# Edits to a minibinder against a Bacillota nucleoside-diphosphate kinase

The binder covered a mixed surface on nucleoside-diphosphate kinase from Bacillota: a helical patch rich in methionine and aromatic residues, bordered by polar loops and basic side chains. The 68-residue binder had three helices and a short C-terminal tail.

Target sequence: MYYSFIMLKPDALERQLVLEIIERLKTNDIAIEILDYRLVNKELIFKHYAHVINEMGEVFKEMAAKAFVGKYVIPMIISSRDENIIANVRKAIGATDPSKAALGTIRSDLGNDSMEKAKLEHRSCENLIHASDSYESYLTESELWFGRDISQKYT

Starting binder sequence: MTKEEMKKVARKEVKKYMPGAPDEELDSFTDDVFKEQEKKAKKSGKKSVDLSDLLKAVKENALYLLFN

The predicted pose of the binder on its target:
Amino acid sequence: MYYSFIMLKPDALERQLVLEIIERLKTNDIAIEILDYRLVNKELIFKHYAHVINEMGEVFKEMAAKAFVGKYVIPMIISSRDENIIANVRKAIGATDPSKAALGTIRSDLGNDSMEKAKLEHRSCENLIHASDSYESYLTESELWFGRDISQKYT
Amino acid sequence: MTKEEMKKVARKEVKKYMPGAPDEELDSFTDDVFKEQEKKAKKSGKKSVDLSDLLKAVKENALYLLFN
């Protein structure tokens, strides 16, 4: 069994897309091992984006806080029999900018934002879902959101 | 520095901000930012894109996408 981490972002919850996204995971033969419903605070989201904050600095940190703090997310540990789960999940989700995502991906079909629109409105682009980009990131993110006792069960 | 050389440098910088993005997304993002900088350079009467302006633009545009 092979694992990855995803997180449904506040925009997916606010637009009531949770069940449709879960159905898309099932269609791609991806099982949900555990999920949570979490109210986001600064400590949690700054740890999640620590690498990016180190590269981008205080403006990014403020945008991350504005987008997430005081809002709910749904982190998940997911599984597949396919060793390529991390790449397969990211392929099913599509490009970071929903307006550039390939037709048939979650971000193309269900997203309604773009980098261009977000720039004009001086906010982060809303793109529904986060997915780990590597096994190393999976280990870090699953431990952050679920704690070591839980995340160790899915390695 | 040639256009192709500047794009290679910019693409490497984009990967720092979007490390999990597939090659097609990195290329598309880099190309779009470069096109935007070409328009700005032409509008400002500049002969070509300046590398430091390009790298600044890459970072500024990536800011709006990095909540992945």

All structures and binding effects described here were computed, not measured. Each mutant was made from, and compared with, the best binder so far, called the template.

## Glutamate 25 to arginine

Binder Glu25, in the second helix, lay against target Ala95 and hydrogen-bonded to target Thr96. Arginine sharply reduced predicted binding. No reliable pose emerged, possibly because arginine could not replace the carboxylate as a hydrogen-bond acceptor.

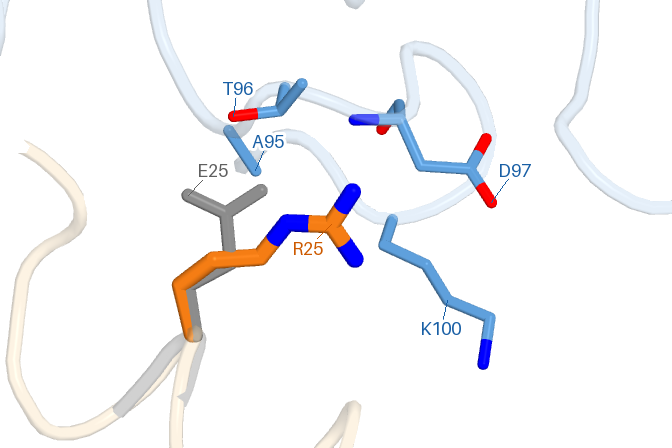
Glutamate 25 (gray) to arginine (orange), overlaid on the template pose, with target Ala95, Thr96 and Lys100 (blue). Dashes in these pictures mark polar contacts in a single prediction; the discussion ignores those that don't recur across predictions.

## Asparagine 68 to glycine

The binder's terminal Asn68 hydrogen-bonded to target Thr96, Arg107 and, through its backbone, His130. The glycine mutant was predicted to bind about as well as the template, which was kept. Its backbone bonded to target Arg90, suggesting that the amide side chain was dispensable.

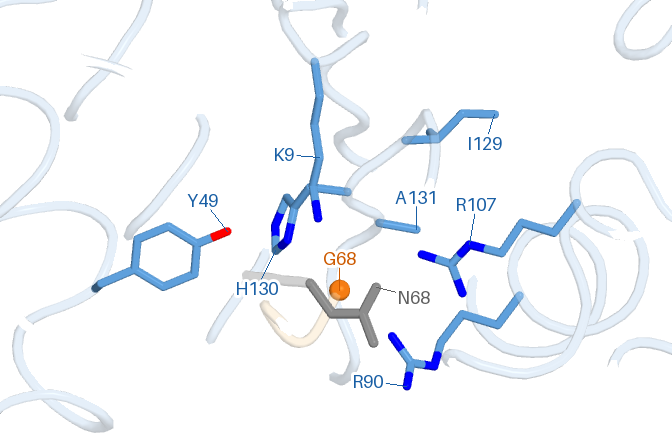
Asparagine 68 to glycine, with target Arg90, Arg107 and His130.

## Lysine 59 to glutamine, leucine 63 to phenylalanine, tyrosine 64 to leucine

In the binder's third helix, Lys59 touched target Met56, Leu63 covered target Met56, Val59, Phe60 and Met63, and Tyr64 met target Met63, Ala118, Lys119 and Arg123. With these edits, computed affinity decreased. Gln59 made only glancing contact, Phe63 missed target Phe60, and Leu64 rested on target Met115 and Lys119. Poorer packing was a plausible cause, though no edit was isolated.

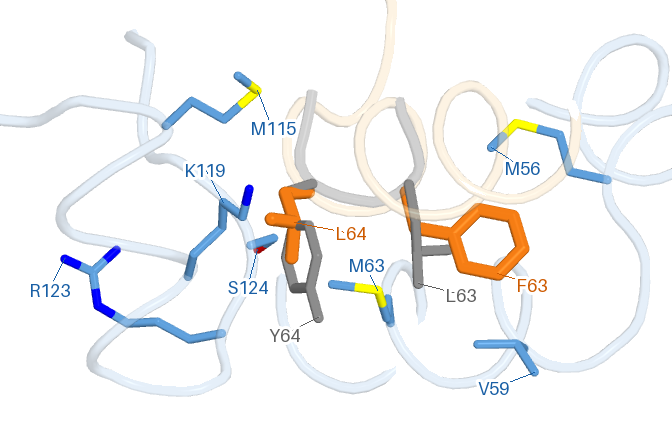
Tyrosine 64 to leucine and leucine 63 to phenylalanine, with target Met56, Met63 and Lys119.

## Leucine 65 to aspartate

Leu65, in the binder's tail, nestled among target Thr96, Asp97, Met115 and Cys125. Against aspartate, the predicted advantage went heavily to the template. The mutant could not be placed reliably, probably because a partly hydrophobic site beside target Asp97 disfavored negative charge.

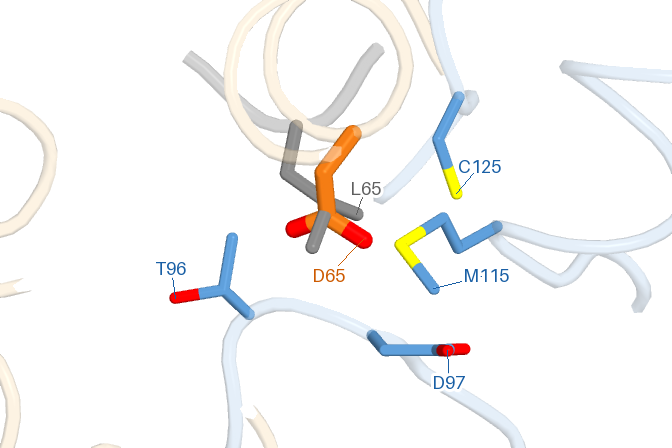
Leucine 65 to aspartate, overlaid on the template pose, with target Asp97, Met115 and Cys125.

## Lysine 16 to proline, alanine 21 to methionine, tyrosine 64 to histidine

Binder Lys16 grazed target His51 and Glu55, and binder Ala21 grazed target Arg90, whereas Tyr64 sat firmly in the interface. Together, the edits reduced predicted binding. The pose was uncertain; proline may have distorted the first helix, or histidine packed less well.

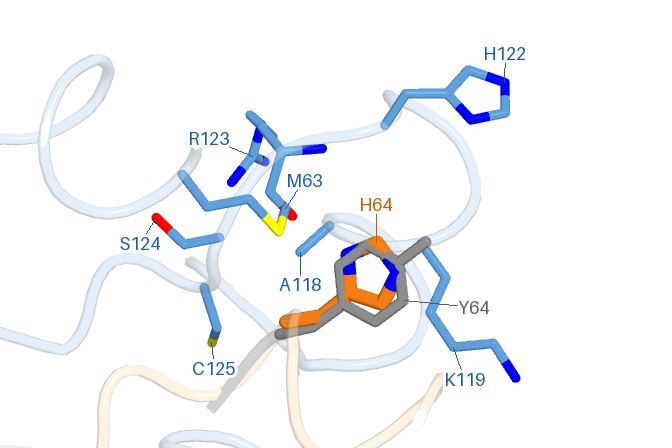
Tyrosine 64 to histidine, with target Met63, Lys119 and Arg123.

## Glutamate 25 to alanine, leucine 65 to isoleucine, asparagine 68 to threonine

All three original binder residues contacted target Thr96. According to the prediction, this mutant bound far worse than the template. No dependable pose was found. Losing the Glu25 hydrogen bonds may have contributed, but the edits could not be separated.

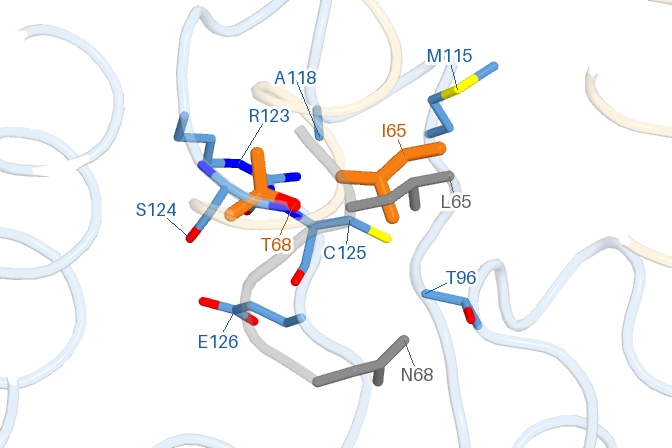
Asparagine 68 to threonine and leucine 65 to isoleucine, overlaid on the template pose, with target Thr96 and Met115.

## Glutamate 25 to serine

Binder Glu25 bonded to both backbone and side chain of target Thr96. With serine, computed affinity fell steeply. The pose was unresolved; serine, although polar, was probably too short to make those bonds.

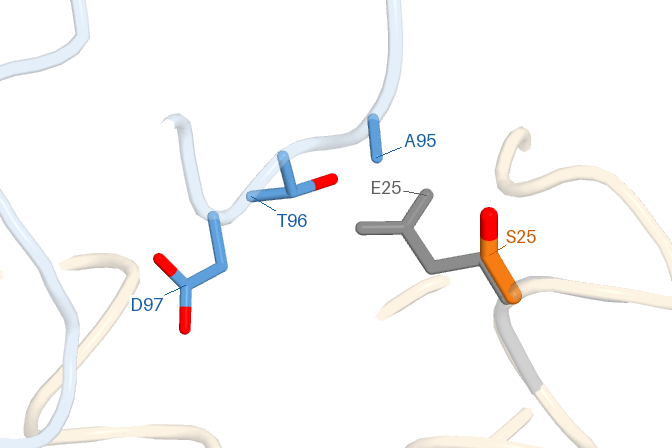
Glutamate 25 to serine, overlaid on the template pose, with target Ala95 and Thr96.

## Asparagine 68 to serine

The amide of binder Asn68 reached target Thr96 and Arg107. In predicted binding, serine roughly tied with the template and was not adopted. Ser68 kept only the backbone bond to target His130, again suggesting that a small residue sufficed.

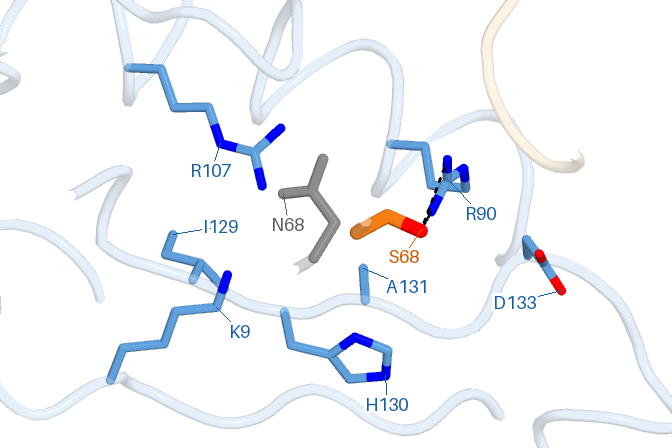
Asparagine 68 to serine, with target Arg107 and His130.

## Phenylalanine 67 to proline

Binder Phe67, in the tail, contacted target Tyr49, Phe60, Met63, Ala64, Phe68 and Ser124, and its backbone bonded to target Lys9 and Tyr49. Proline boosted predicted binding, and this mutant became the template. Pro67 lay against target Tyr49, Val52 and Phe60, while binder Leu66 left target Val52 and Met56 to take over the contacts with Lys9, Phe68 and Ser124. Proline's constrained backbone may have stabilized this rearranged tail.

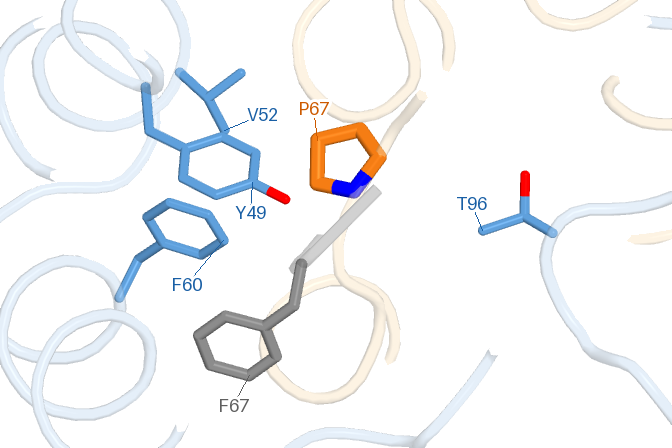
Phenylalanine 67 to proline, with the old binder overlaid on the new pose and target Tyr49, Val52 and Phe60.

## Proline 67 to aspartate

Binder Pro67 occupied the patch formed by target Tyr49, Val52 and Phe60. The aspartate mutant was predicted to bind worse. Asp67 formed a salt bridge with target Lys9, which apparently did not repay the lost nonpolar packing.

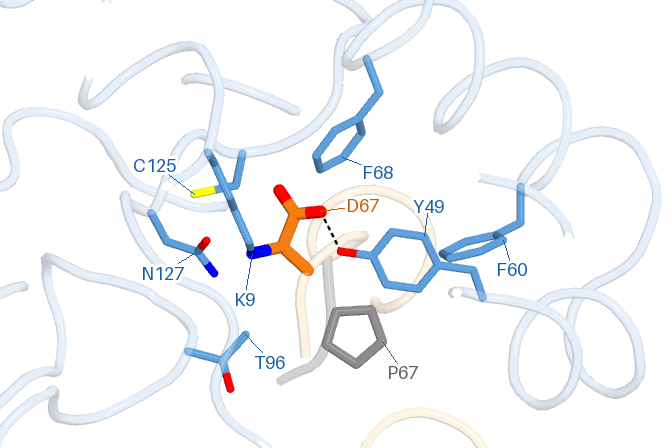
Proline 67 to aspartate, with target Lys9, Tyr49 and Phe60.

## Asparagine 68 to glutamate

In this template, binder Asn68 only brushed the target around Arg90, Arg107 and His130. With glutamate, modelled affinity decreased. Glu68 formed salt bridges with both arginines, but binder Leu66 lost its backbone bonds to target Lys9 and Asn127, perhaps the greater cost.

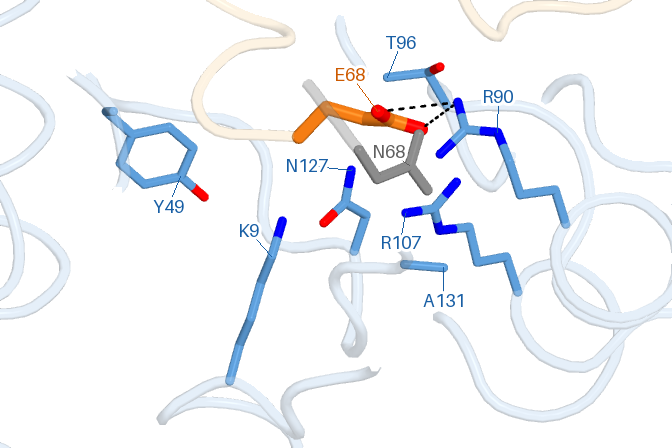
Asparagine 68 to glutamate, with target Lys9, Arg90 and Arg107.

## Asparagine 68 to leucine

Leucine replaced binder Asn68 at its loose, largely polar site. The predicted advantage lay with the template. Leu68 met target Tyr49, while binder Leu66 lost the same backbone bonds and its contact with target Phe68, suggesting a displaced tail.

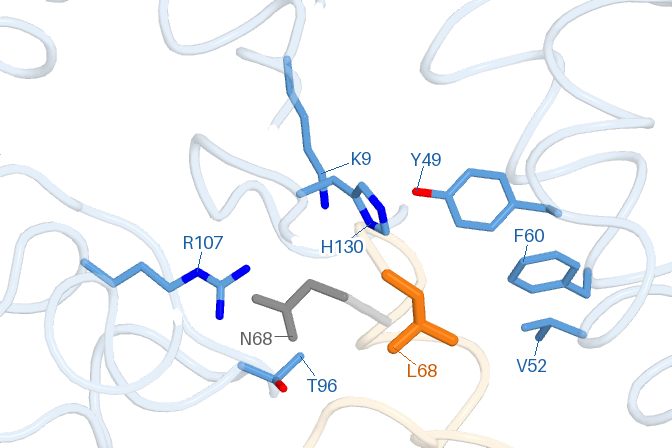
Asparagine 68 to leucine, with target Lys9 and Tyr49.

## Leucine 66 to aspartate

The side chain of binder Leu66 rested among target Tyr49, Phe60, Phe68 and Ser124. Aspartate reduced predicted binding. It paired with target Lys9 and hydrogen-bonded to target Tyr49 but left both phenylalanines, so hydrophobic contact seemed more valuable here.

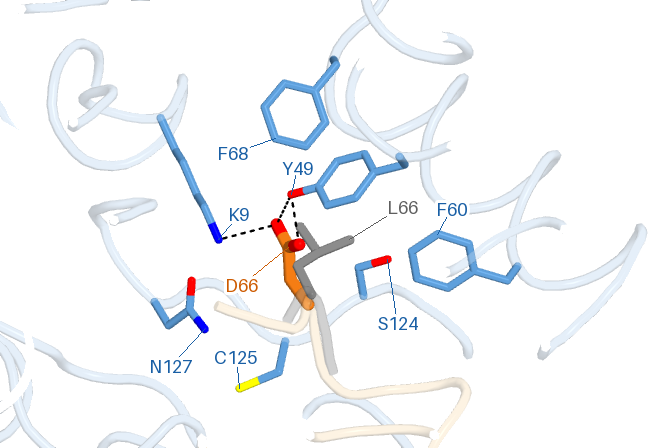
Leucine 66 to aspartate, with target Lys9, Tyr49 and Phe68.

## Asparagine 68 to glutamine

This edit lengthened binder Asn68, which skimmed target His130 and its neighbors, by one methylene. The mutant was predicted to bind worse than the template. Gln68 engaged target His130, but binder Leu66 again lost both backbone bonds. Larger terminal residues apparently pulled the tail out of position.

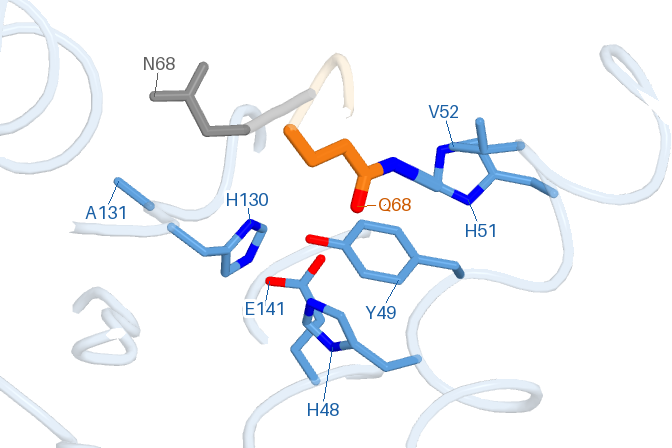
Asparagine 68 to glutamine, with target Tyr49 and His130.

## Glutamate 25 to tyrosine

Binder Glu25 still held the target loop at Ala95 and Thr96. With tyrosine, computed affinity dropped greatly. No trustworthy pose resulted, consistent with a need for the carboxylate's reach and hydrogen bonding.

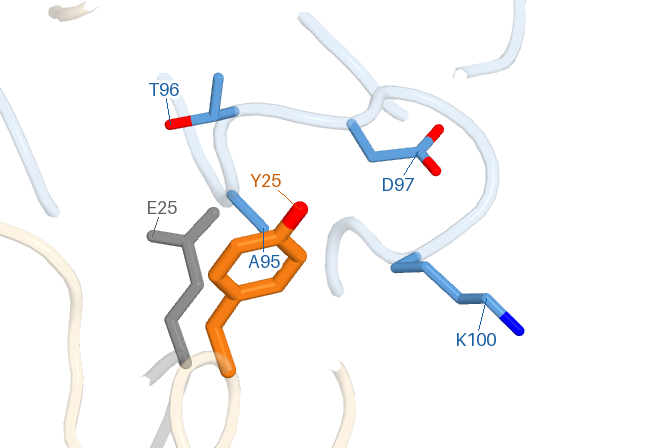
Glutamate 25 to tyrosine, with target Ala95, Thr96 and Lys100.

## Lysine 47 to glycine

Binder Lys47 lay in a loop with no persistent target contact. The predicted advantage went to the glycine mutant, which became the template. Gly47 made no lasting contact either, and binder Tyr64 lost contact with target His122, so the interface did not explain the gain. Glycine may have eased the loop's turn.

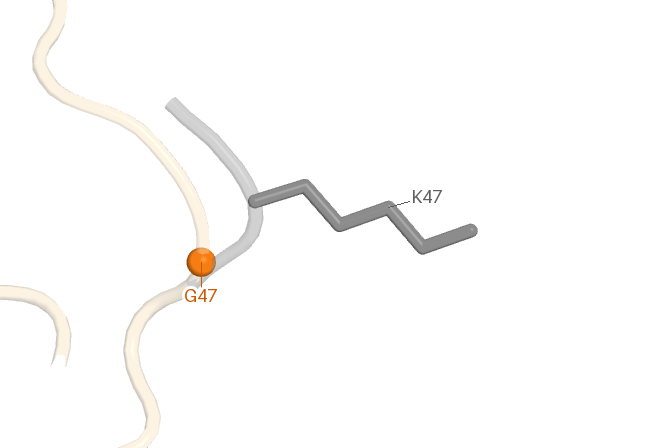
Lysine 47 to glycine, with the old binder overlaid on the new pose and no target residue nearby.

## Leucine 63 to tyrosine, leucine 66 to arginine, proline 67 to alanine

Binder Leu63, Leu66 and Pro67 all touched target Phe60 and its hydrophobic surroundings. Replacing them greatly reduced predicted binding. Tyr63 traded target Phe60 for Met63, while Arg66 and Ala67 scarcely reached the target. Uncovering the aromatic patch was the likely combined cost.

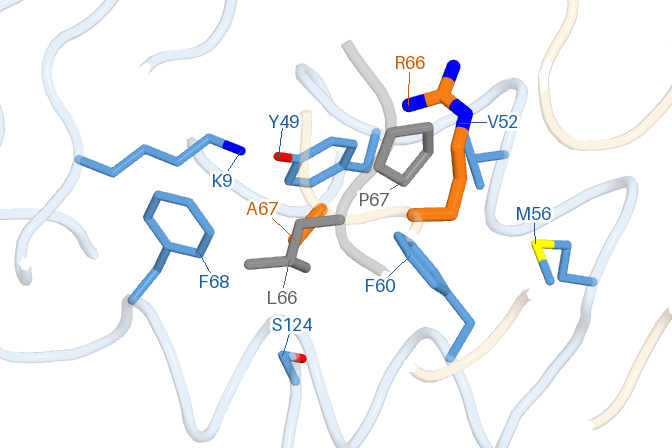
Leucine 66 to arginine and proline 67 to alanine, with target Tyr49, Phe60 and Phe68.

## Glutamate 4 to alanine, aspartate 50 to threonine, leucine 63 to asparagine

Binder Glu4 (first helix) and Asp50 (loop) made no stable target contact, while Leu63 covered target Met56, Val59 and Phe60. The mutant was predicted to bind better and became the template. Asn63 retained the first two contacts and hydrogen-bonded to the backbone of target Phe60, although binder Leu65 and Leu66 lost some packing. The new bond may have helped, as may the removal of two negative charges.

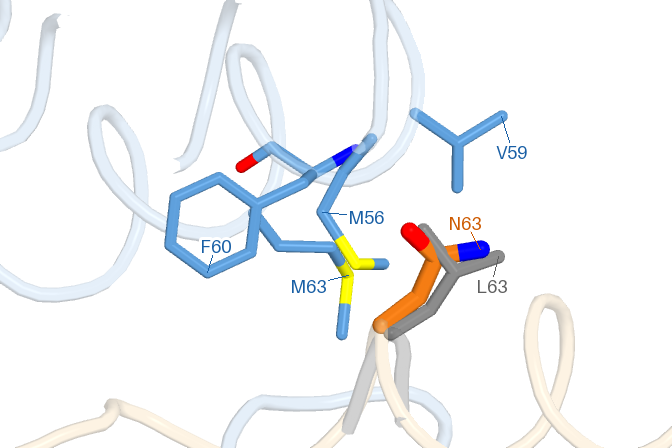
Leucine 63 to asparagine, with target Met56, Val59 and Phe60.

## Phenylalanine 34 to tyrosine, leucine 55 to lysine, asparagine 63 to leucine

Binder Phe34 and Leu55, in the second and third helices, lacked lasting target contacts, while Asn63 bonded to target Phe60. With these edits, computed affinity fell sharply. Leu63 exchanged that bond for packing. Since earlier templates had accommodated leucine there, the other edits may have disturbed the binder's fold.

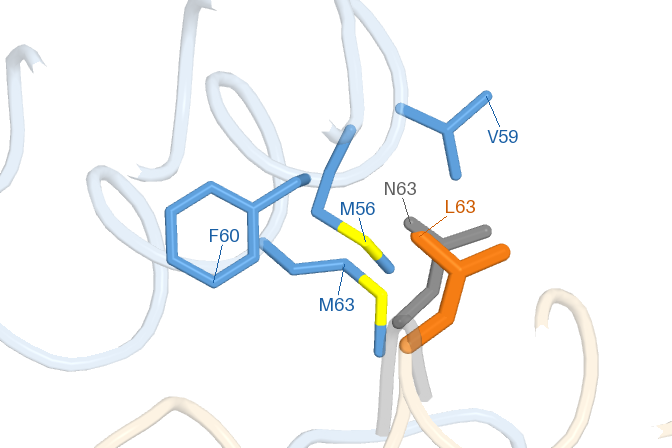
Asparagine 63 to leucine, with target Met56, Val59 and Phe60.

## The final design and the target's preferences

The best design combined phenylalanine 67 to proline, lysine 47 to glycine, glutamate 4 to alanine, aspartate 50 to threonine and leucine 63 to asparagine. It was predicted to bind far better than the starting binder, with a confidently modelled interface.

Final binder sequence: MTKAEMKKVARKEVKKYMPGAPDEELDSFTDDVFKEQEKKAKKSGKGSVTLSDLLKAVKENANYLLPN

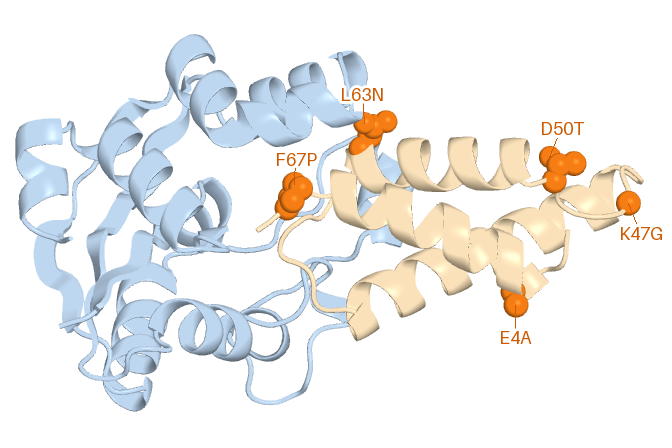
The final complex, with the target pale blue, the binder pale orange and the changed side chains as orange spheres.

The predictions favored a binder with glutamate at 25 to bond to target Thr96, leucine at 65 and 66 against target Met115 and Phe68 respectively, and proline at 67 against target Tyr49, Val52 and Phe60. Asparagine at 63 and tyrosine at 64 were supported only by combined edits, while glycine at 47 helped without steady target contact. Position 68 appeared to suit asparagine or something smaller.

The predictions disfavored replacing binder Glu25, placing charges at positions 65 to 67, and enlarging residue 68. Even new salt bridges did not compensate when the tail lost its nonpolar packing or its backbone bonds to target Lys9 and Asn127.